Student: The target is the Pseudomonas abasic site processing protein: MDGHFVQHEGMAAFIAALNPKGEVPAGYQSQSLRPLNVAPAKCAQVLHGCEDGLHIDAVRWGWAPFGARGKQPDSMQMPVETVSTQTDFRLLWPNGRAVVPSDGWYEWVDDAHAPHTPHLYFMRLRSRQPMFFAALAHVQRGVAPRQGGGFVILTTADDTRTTRLHRRRPLVLAPNHANEWLDPMLSPRRAEEIARHHSLPCADFEWFKVNLALDNTASQLPRSA

The starting minibinder is: MTEEEELQAVTDLFLFFLKMAVKRKIRTGQSDEEFIENIEYNIDAYIELVNNVIKLHEEAAKQ

Predicted starting complex, target first:
Amino acid sequence: MDGHFVQHEGMAAFIAALNPKGEVPAGYQSQSLRPLNVAPAKCAQVLHGCEDGLHIDAVRWGWAPFGARGKQPDSMQMPVETVSTQTDFRLLWPNGRAVVPSDGWYEWVDDAHAPHTPHLYFMRLRSRQPMFFAALAHVQRGVAPRQGGGFVILTTADDTRTTRLHRRRPLVLAPNHANEWLDPMLSPRRAEEIARHHSLPCADFEWFKVNLALDNTASQLPRSA
Amino acid sequence: MTEEEELQAVTDLFLFFLKMAVKRKIRTGQSDEEFIENIEYNIDAYIELVNNVIKLHEEAAKQ
């Protein structure tokens, strides 16, 4: 993904799609942010599991090593294949697992016939249902989002239809696997199995060219150009 | 953040990990060997993160 996603449908709709019979997560607010363009360093609503159940927090998109914020570039995405062995993410893998609900993401796609004129595409599920991005988050309550914590979106290397250079896309989980992923009692081994083997397949996605600026002034989800 | 606040944040992550790992061992009957391997892996990560925090704050103090 090229550093932009949509979280516009709203947390009520995302929670209903995730677990229609479930409890309302702690920290749910009816007037939460509903951005049409979440950019790097901006906050999004993040679902994560605590001892007392599922929570929602506004978390900054981006992560830097402990002690290095503002001194080193943030990571926005991390390959699922290597993330659990990276020093900063080793302690987040067991207990920092999170889900970022989304309507879809943007990607710049080069045209093979016009390689210097990339086009903006919006990626979504063919079902029009919410996406649940697998993420790792450090949530620090009582600390302003820009001062502490952050999240990275996990990526997978298995889809050739939506990427050209790296063949990387967001790791998207079906609701049942997203709910397992959010369980703080889930074993790290089961979490690895979900992340490596239970990503939604390429066939579940669709994409279309869009012809609009990436900003938050629009009141509608992206439409075909 | 101060060095002490960052060390506390790293320590809180490790303690939460440890709490959940112990609960999982008891609930599932996980073998001692698998449990110990998991704990050792995360202790190594904890030590490395603490060292990184200390090192980065020492570098900042020299400025």

Tutor: All structures and effects on binding here are model predictions, not measurements.

Student: In the first trial, R27W replaces a binder arginine resting on target M185. What does it do to affinity?

Tutor: It greatly reduces predicted affinity, so the start remains the incumbent. Tryptophan still meets M185, but contacts elsewhere with target E51, N95 and H138 disappear. The bulky ring may disturb how the first helix sits.

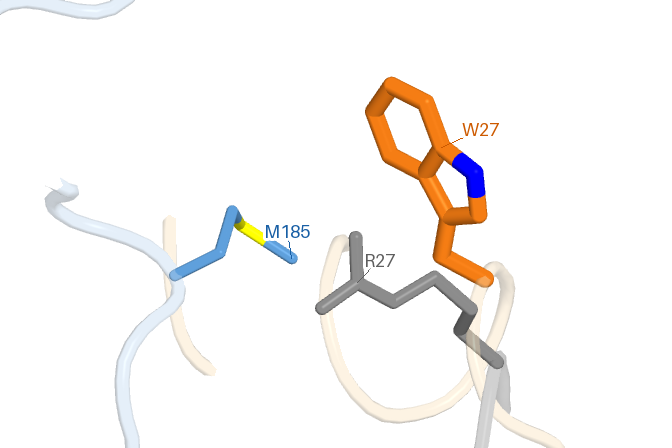
R27W beside target M185, with the old side chain gray, the new orange and target residues blue. Dashes in these pictures mark polar contacts in a single prediction; the text counts only contacts that most of the models share.

Student: Binder F17 touches target P94 and N95, while L49 lies against target F66, T87 and L91. Does F17L with L49W retain, exceed or fall short of the incumbent's binding?

Tutor: It is predicted to fall far short, with no reliable placement. Tryptophan may overcrowd that largely hydrophobic patch, though neither mutation is isolated.

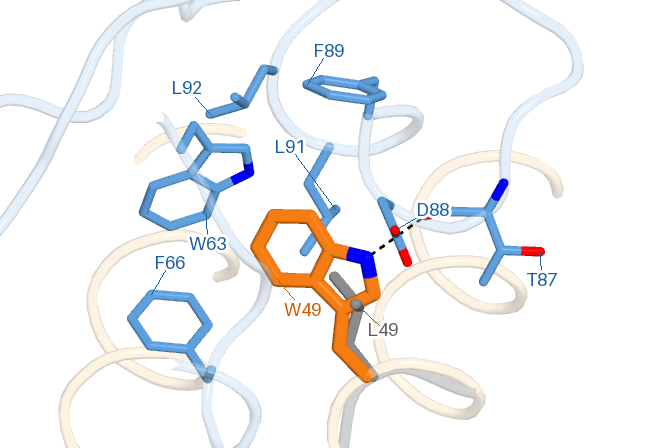
L49W with target residues including F66, T87 and L91.

Student: L56, on the binder's second helix, touches target G67 and A68. Does L56V make a weaker binder?

Tutor: Yes, weaker in the prediction. Valine keeps G67 but trades A68 for target K71. Leucine's longer reach probably suits this loop better.

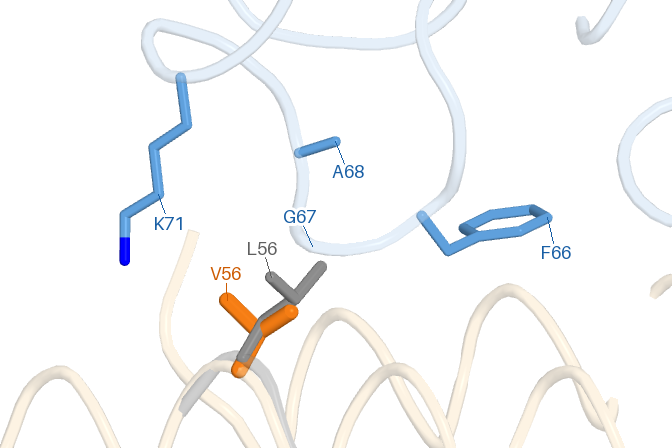
L56V near target G67, A68 and K71.

Student: Binder N42 touches target L91, and E48 hydrogen-bonds to target T87 and pairs with R90. Is N42W with E48S harmful or helpful?

Tutor: Very harmful, the model suggests. Tryptophan reaches target R90, L91 and P94, but serine loses the hydrogen bond and salt bridge. The added packing may not repay those losses.

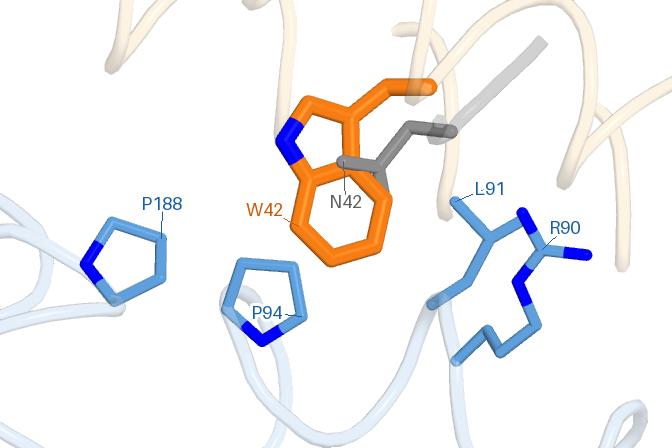
N42W among target R90, L91, P94 and P188.

Student: Binder V10 meets target F66, and K19 forms a salt bridge with target E51. Does V10L with K19Y affect binding at all?

Tutor: Not really; it is predicted neutral, and the incumbent stays. Leucine still meets F66 and tyrosine hydrogen-bonds to E51, so both plausibly do similar jobs to their predecessors.

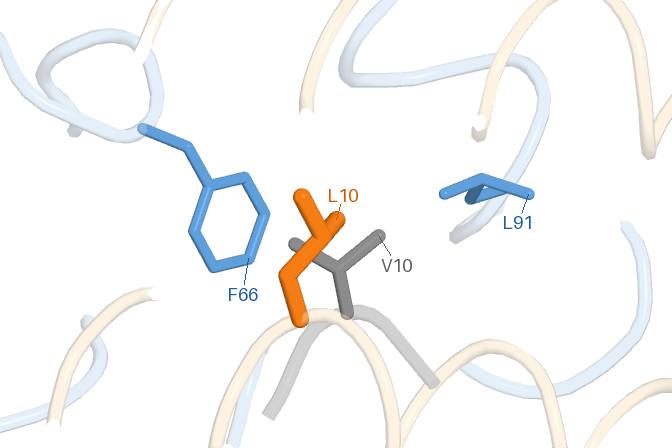
V10L beside target F66 and L91.

Student: Binder M1 grazes target Q140 and Q147, and Y46 rests on target L91. Does M1L with Y46V retain less affinity?

Tutor: Yes, less computed affinity. Leucine brushes Q140, valine still touches L91, and binder R24 loses its hydrogen bond to target L186. Valine may fill the space less well, but the contacts give no clear explanation.

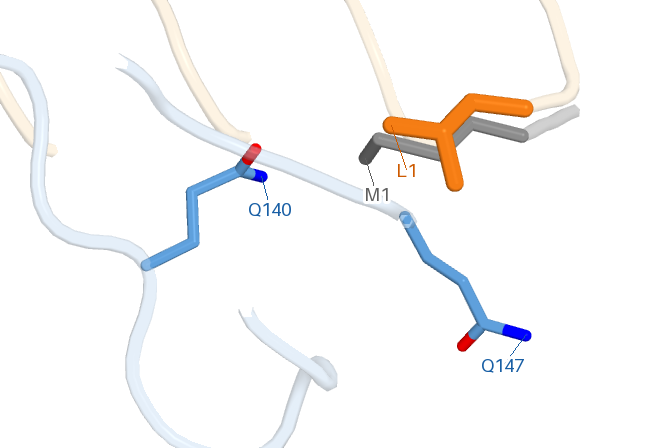
M1L near target Q140 and Q147.

Student: Binder R24 hydrogen-bonds to the target backbone at M185 and L186, while N52 skims target T87. What does R24I with N52Y do to affinity?

Tutor: It sharply reduces modelled affinity. Tyrosine gains a hydrogen bond to target Q72, and isoleucine still lies against the loop, but its side chain cannot donate hydrogen bonds. That loss is the likelier cause.

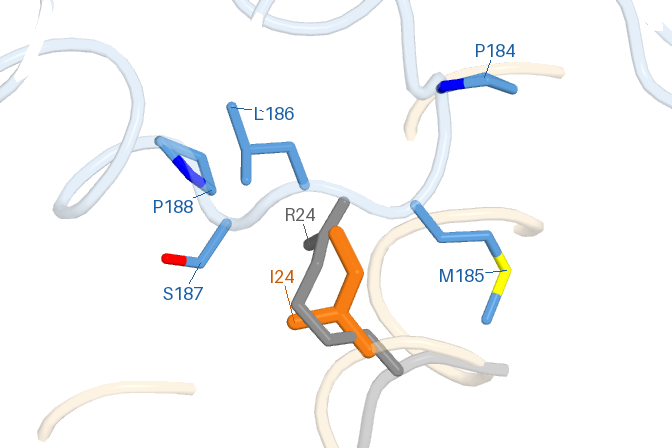
R24I against the target stretch from P184 to P188.

Student: Binder F17 contacts target P94 and N95, and Y41 hydrogen-bonds to target S84 and R90. Does F17T with Y41E match, exceed or trail the incumbent?

Tutor: It roughly matches its predicted binding and is not adopted. Threonine keeps P94 and hydrogen-bonds to the backbone of target L91, while glutamate keeps only the backbone bond to R90. Gains and losses may cancel.

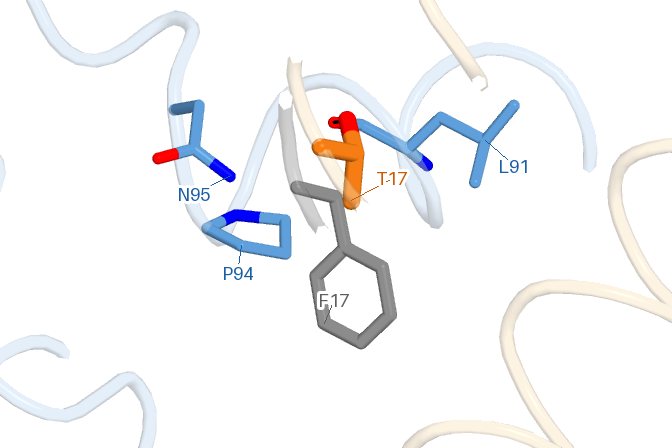
F17T beside target L91, P94 and N95.

Student: Binder L13 nestles against target F66, L92 and H138, and R27 against target M185. Does L13S with R27K make a weaker binder?

Tutor: Yes, it is predicted to be far weaker. Lysine keeps M185, but serine gives up the packing, leaving a backbone hydrogen bond to target N95. Position 13 probably needs hydrophobic bulk.

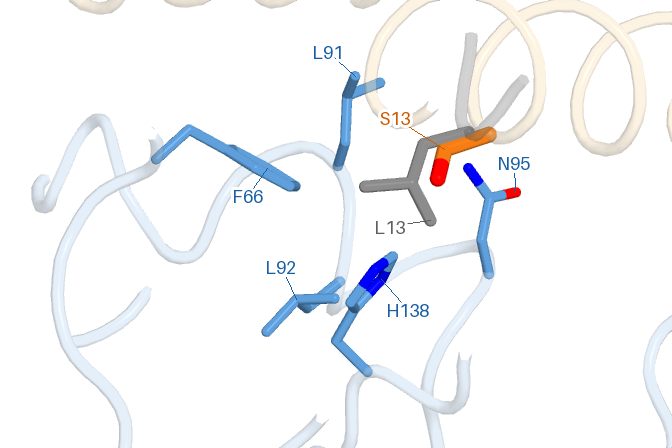
L13S with target F66, L91, L92, N95 and H138.

Student: Binder M1 has only glancing contact with target Q140 and Q147. Is M1S harmful or helpful?

Tutor: Helpful, by the prediction, and it becomes the incumbent. Serine merely grazes target R69, but the binder shifts, moving its F17 from target P94 onto L91, L92 and N95. Serine's own contacts don't explain the gain.

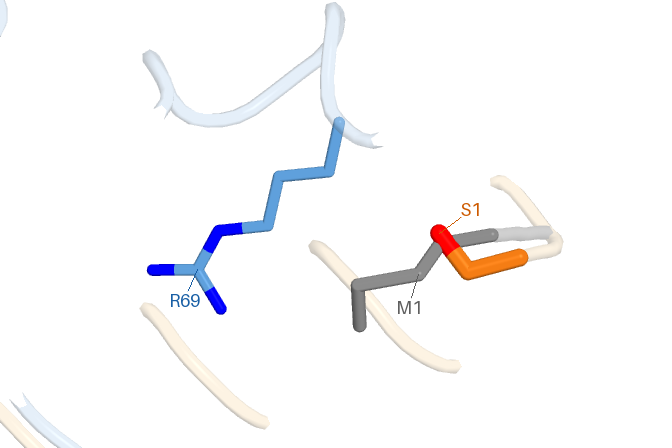
M1S near target R69, with the old binder overlaid on the new pose.

Student: In this incumbent, A45 sits against target R90 and L91, and L49 against target F66, T87 and D88. Does A45D with L49R do anything to binding?

Tutor: Yes, it severely weakens predicted binding, and no trustworthy pose emerges. Both mutations put charges where nonpolar side chains packed, and shielding charges from water is probably costly here.

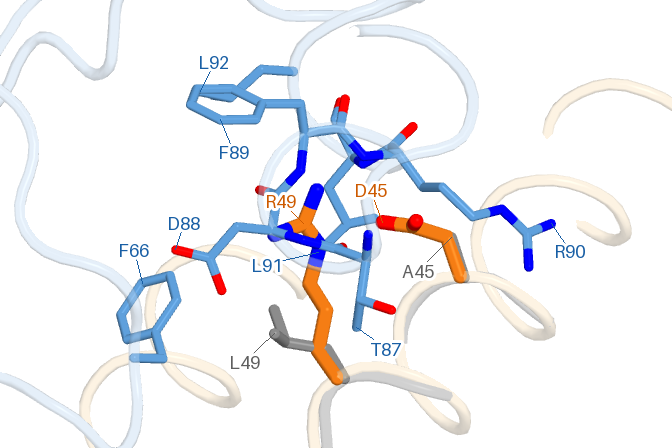
L49R and A45D overlaid on the earlier pose, near target F66, T87, R90 and L91.

Student: Binder E6 hydrogen-bonds to the target backbone at G67 and R69, while N42 touches target L91 and bonds to N95. Does E6D with N42L retain less affinity?

Tutor: No, it is expected to hold more, and both mutations join the incumbent. Aspartate keeps the G67 bond and meets target F66, while leucine lies on target L91 and P94. Leucine plausibly suits that nonpolar surface, but either mutation could be responsible.

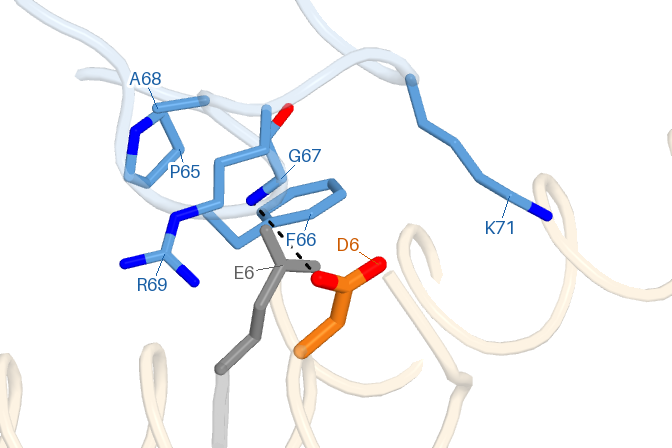
E6D by the target loop including F66, G67 and R69.

Student: Binder R27 now leans on target E51, and A45 still on target R90 and L91. What does R27K with A45K do to affinity?

Tutor: It greatly reduces predicted affinity, leaving no dependable pose. Lysine may be too large for alanine's space, although R27K has now appeared in two poor variants and cannot be cleared.

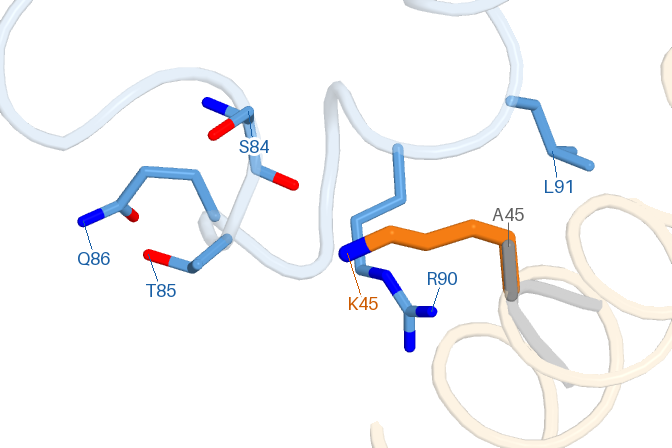
A45K overlaid on the earlier pose, near target S84, R90 and L91.

Student: Binder F16 contacts target H138 and Q140, and L42 covers target L91 and P94. Does F16V with L42S retain, exceed or fall short of the incumbent's binding?

Tutor: It falls far short in the model. Valine only brushes target N95 and serine hardly reaches L91. The binder shifts, and its D6 lets go of target F66 and G67. Shrinking both side chains probably removes too much packing.

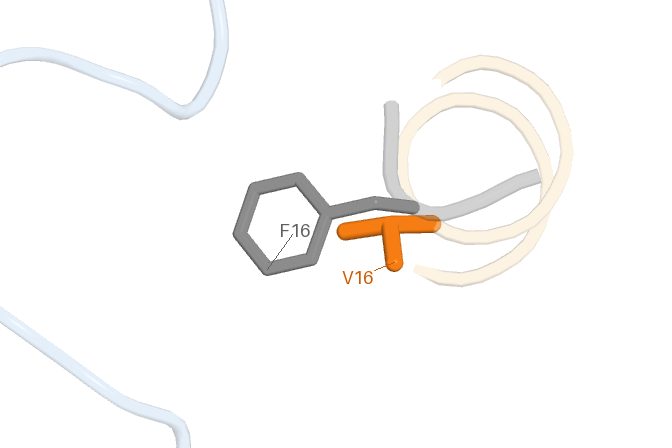
F16V with the old binder overlaid on the new pose and no target residue close enough to draw.

Student: Binder D6 holds target F66 and G67, and F17 touches target L91, L92, N95, G96 and H138. Does D6M with F17P make a weaker binder?

Tutor: Yes, much weaker as computed. In a shifted pose, methionine keeps F66 but loses the G67 hydrogen bond, and proline touches only N95. Lacking a backbone NH, proline may also distort the first helix.

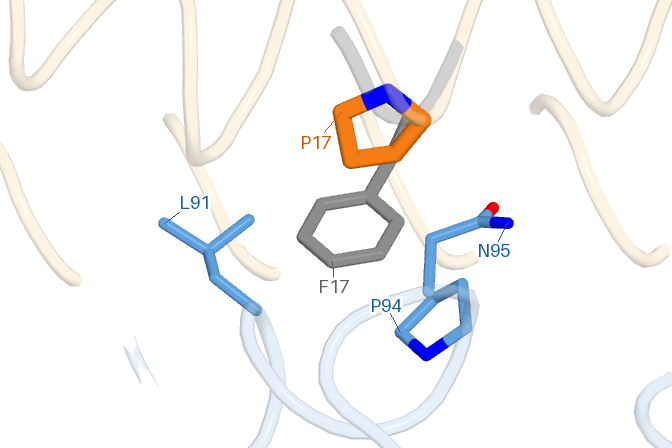
F17P near target L91, P94 and N95, with the old binder overlaid on the new pose.

Student: Binder F17 has those same contacts, and N52 rests on target T87. Is F17N with N52K harmful or helpful?

Tutor: Helpful, according to the prediction, and both are kept. The pose shifts, and asparagine hydrogen-bonds to target N95 and the L91 backbone. Lysine keeps T87, bonds to target Q72 and forms a salt bridge with D88. These polar partnerships may outweigh the lost ring, though their shares cannot be separated.

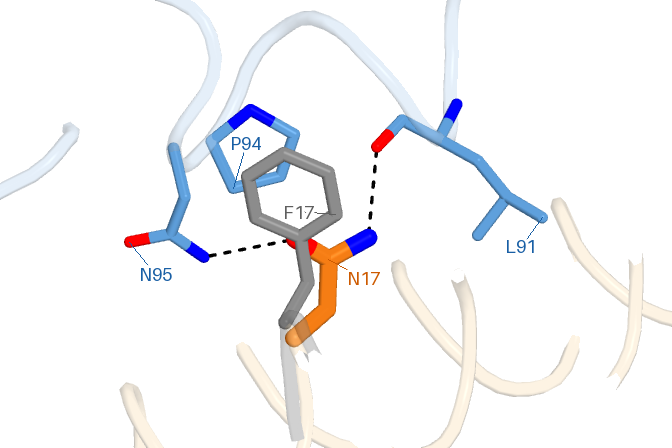
F17N near target L91, P94 and N95, with the old binder overlaid on the new pose.

Student: Which design is best overall?

Tutor: The one carrying M1S, E6D, F17N, N42L and N52K, predicted to bind far better than the start, with a confidently modelled interface: STEEEDLQAVTDLFLFNLKMAVKRKIRTGQSDEEFIENIEYLIDAYIELVNKVIKLHEEAAKQ

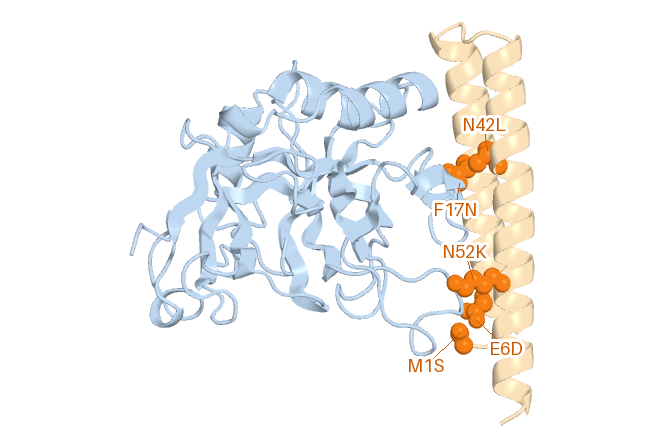
The final complex, with the target pale blue, the binder pale orange and side chains differing from the start as orange spheres.

Student: What does this target want from a binder?

Tutor: The predictions favor nonpolar side chains around target P65, F66 and L91, supplied by binder V10, L13, F14, L49 and a small A45, with L56 reaching target A68. Leucine also appears suitable at binder position 42, though its contacts fade in the final pose.

Around that core, they favor polar partners. Binder D6, N17 and R24 hydrogen-bond to the target backbone, while binder R27, E48 and K52 meet opposite charges on target E51, R90 and D88, respectively. Position 17 need not be aromatic.

They disfavor tryptophan at binder position 27 and valine at 56. Less certainly, because the mutations come in pairs, they argue against charges at 45 or 49, tryptophan at 42 or 49, proline at 17, shrinking 13, 16, 42 or 46, and stripping the polar groups from R24 or E48.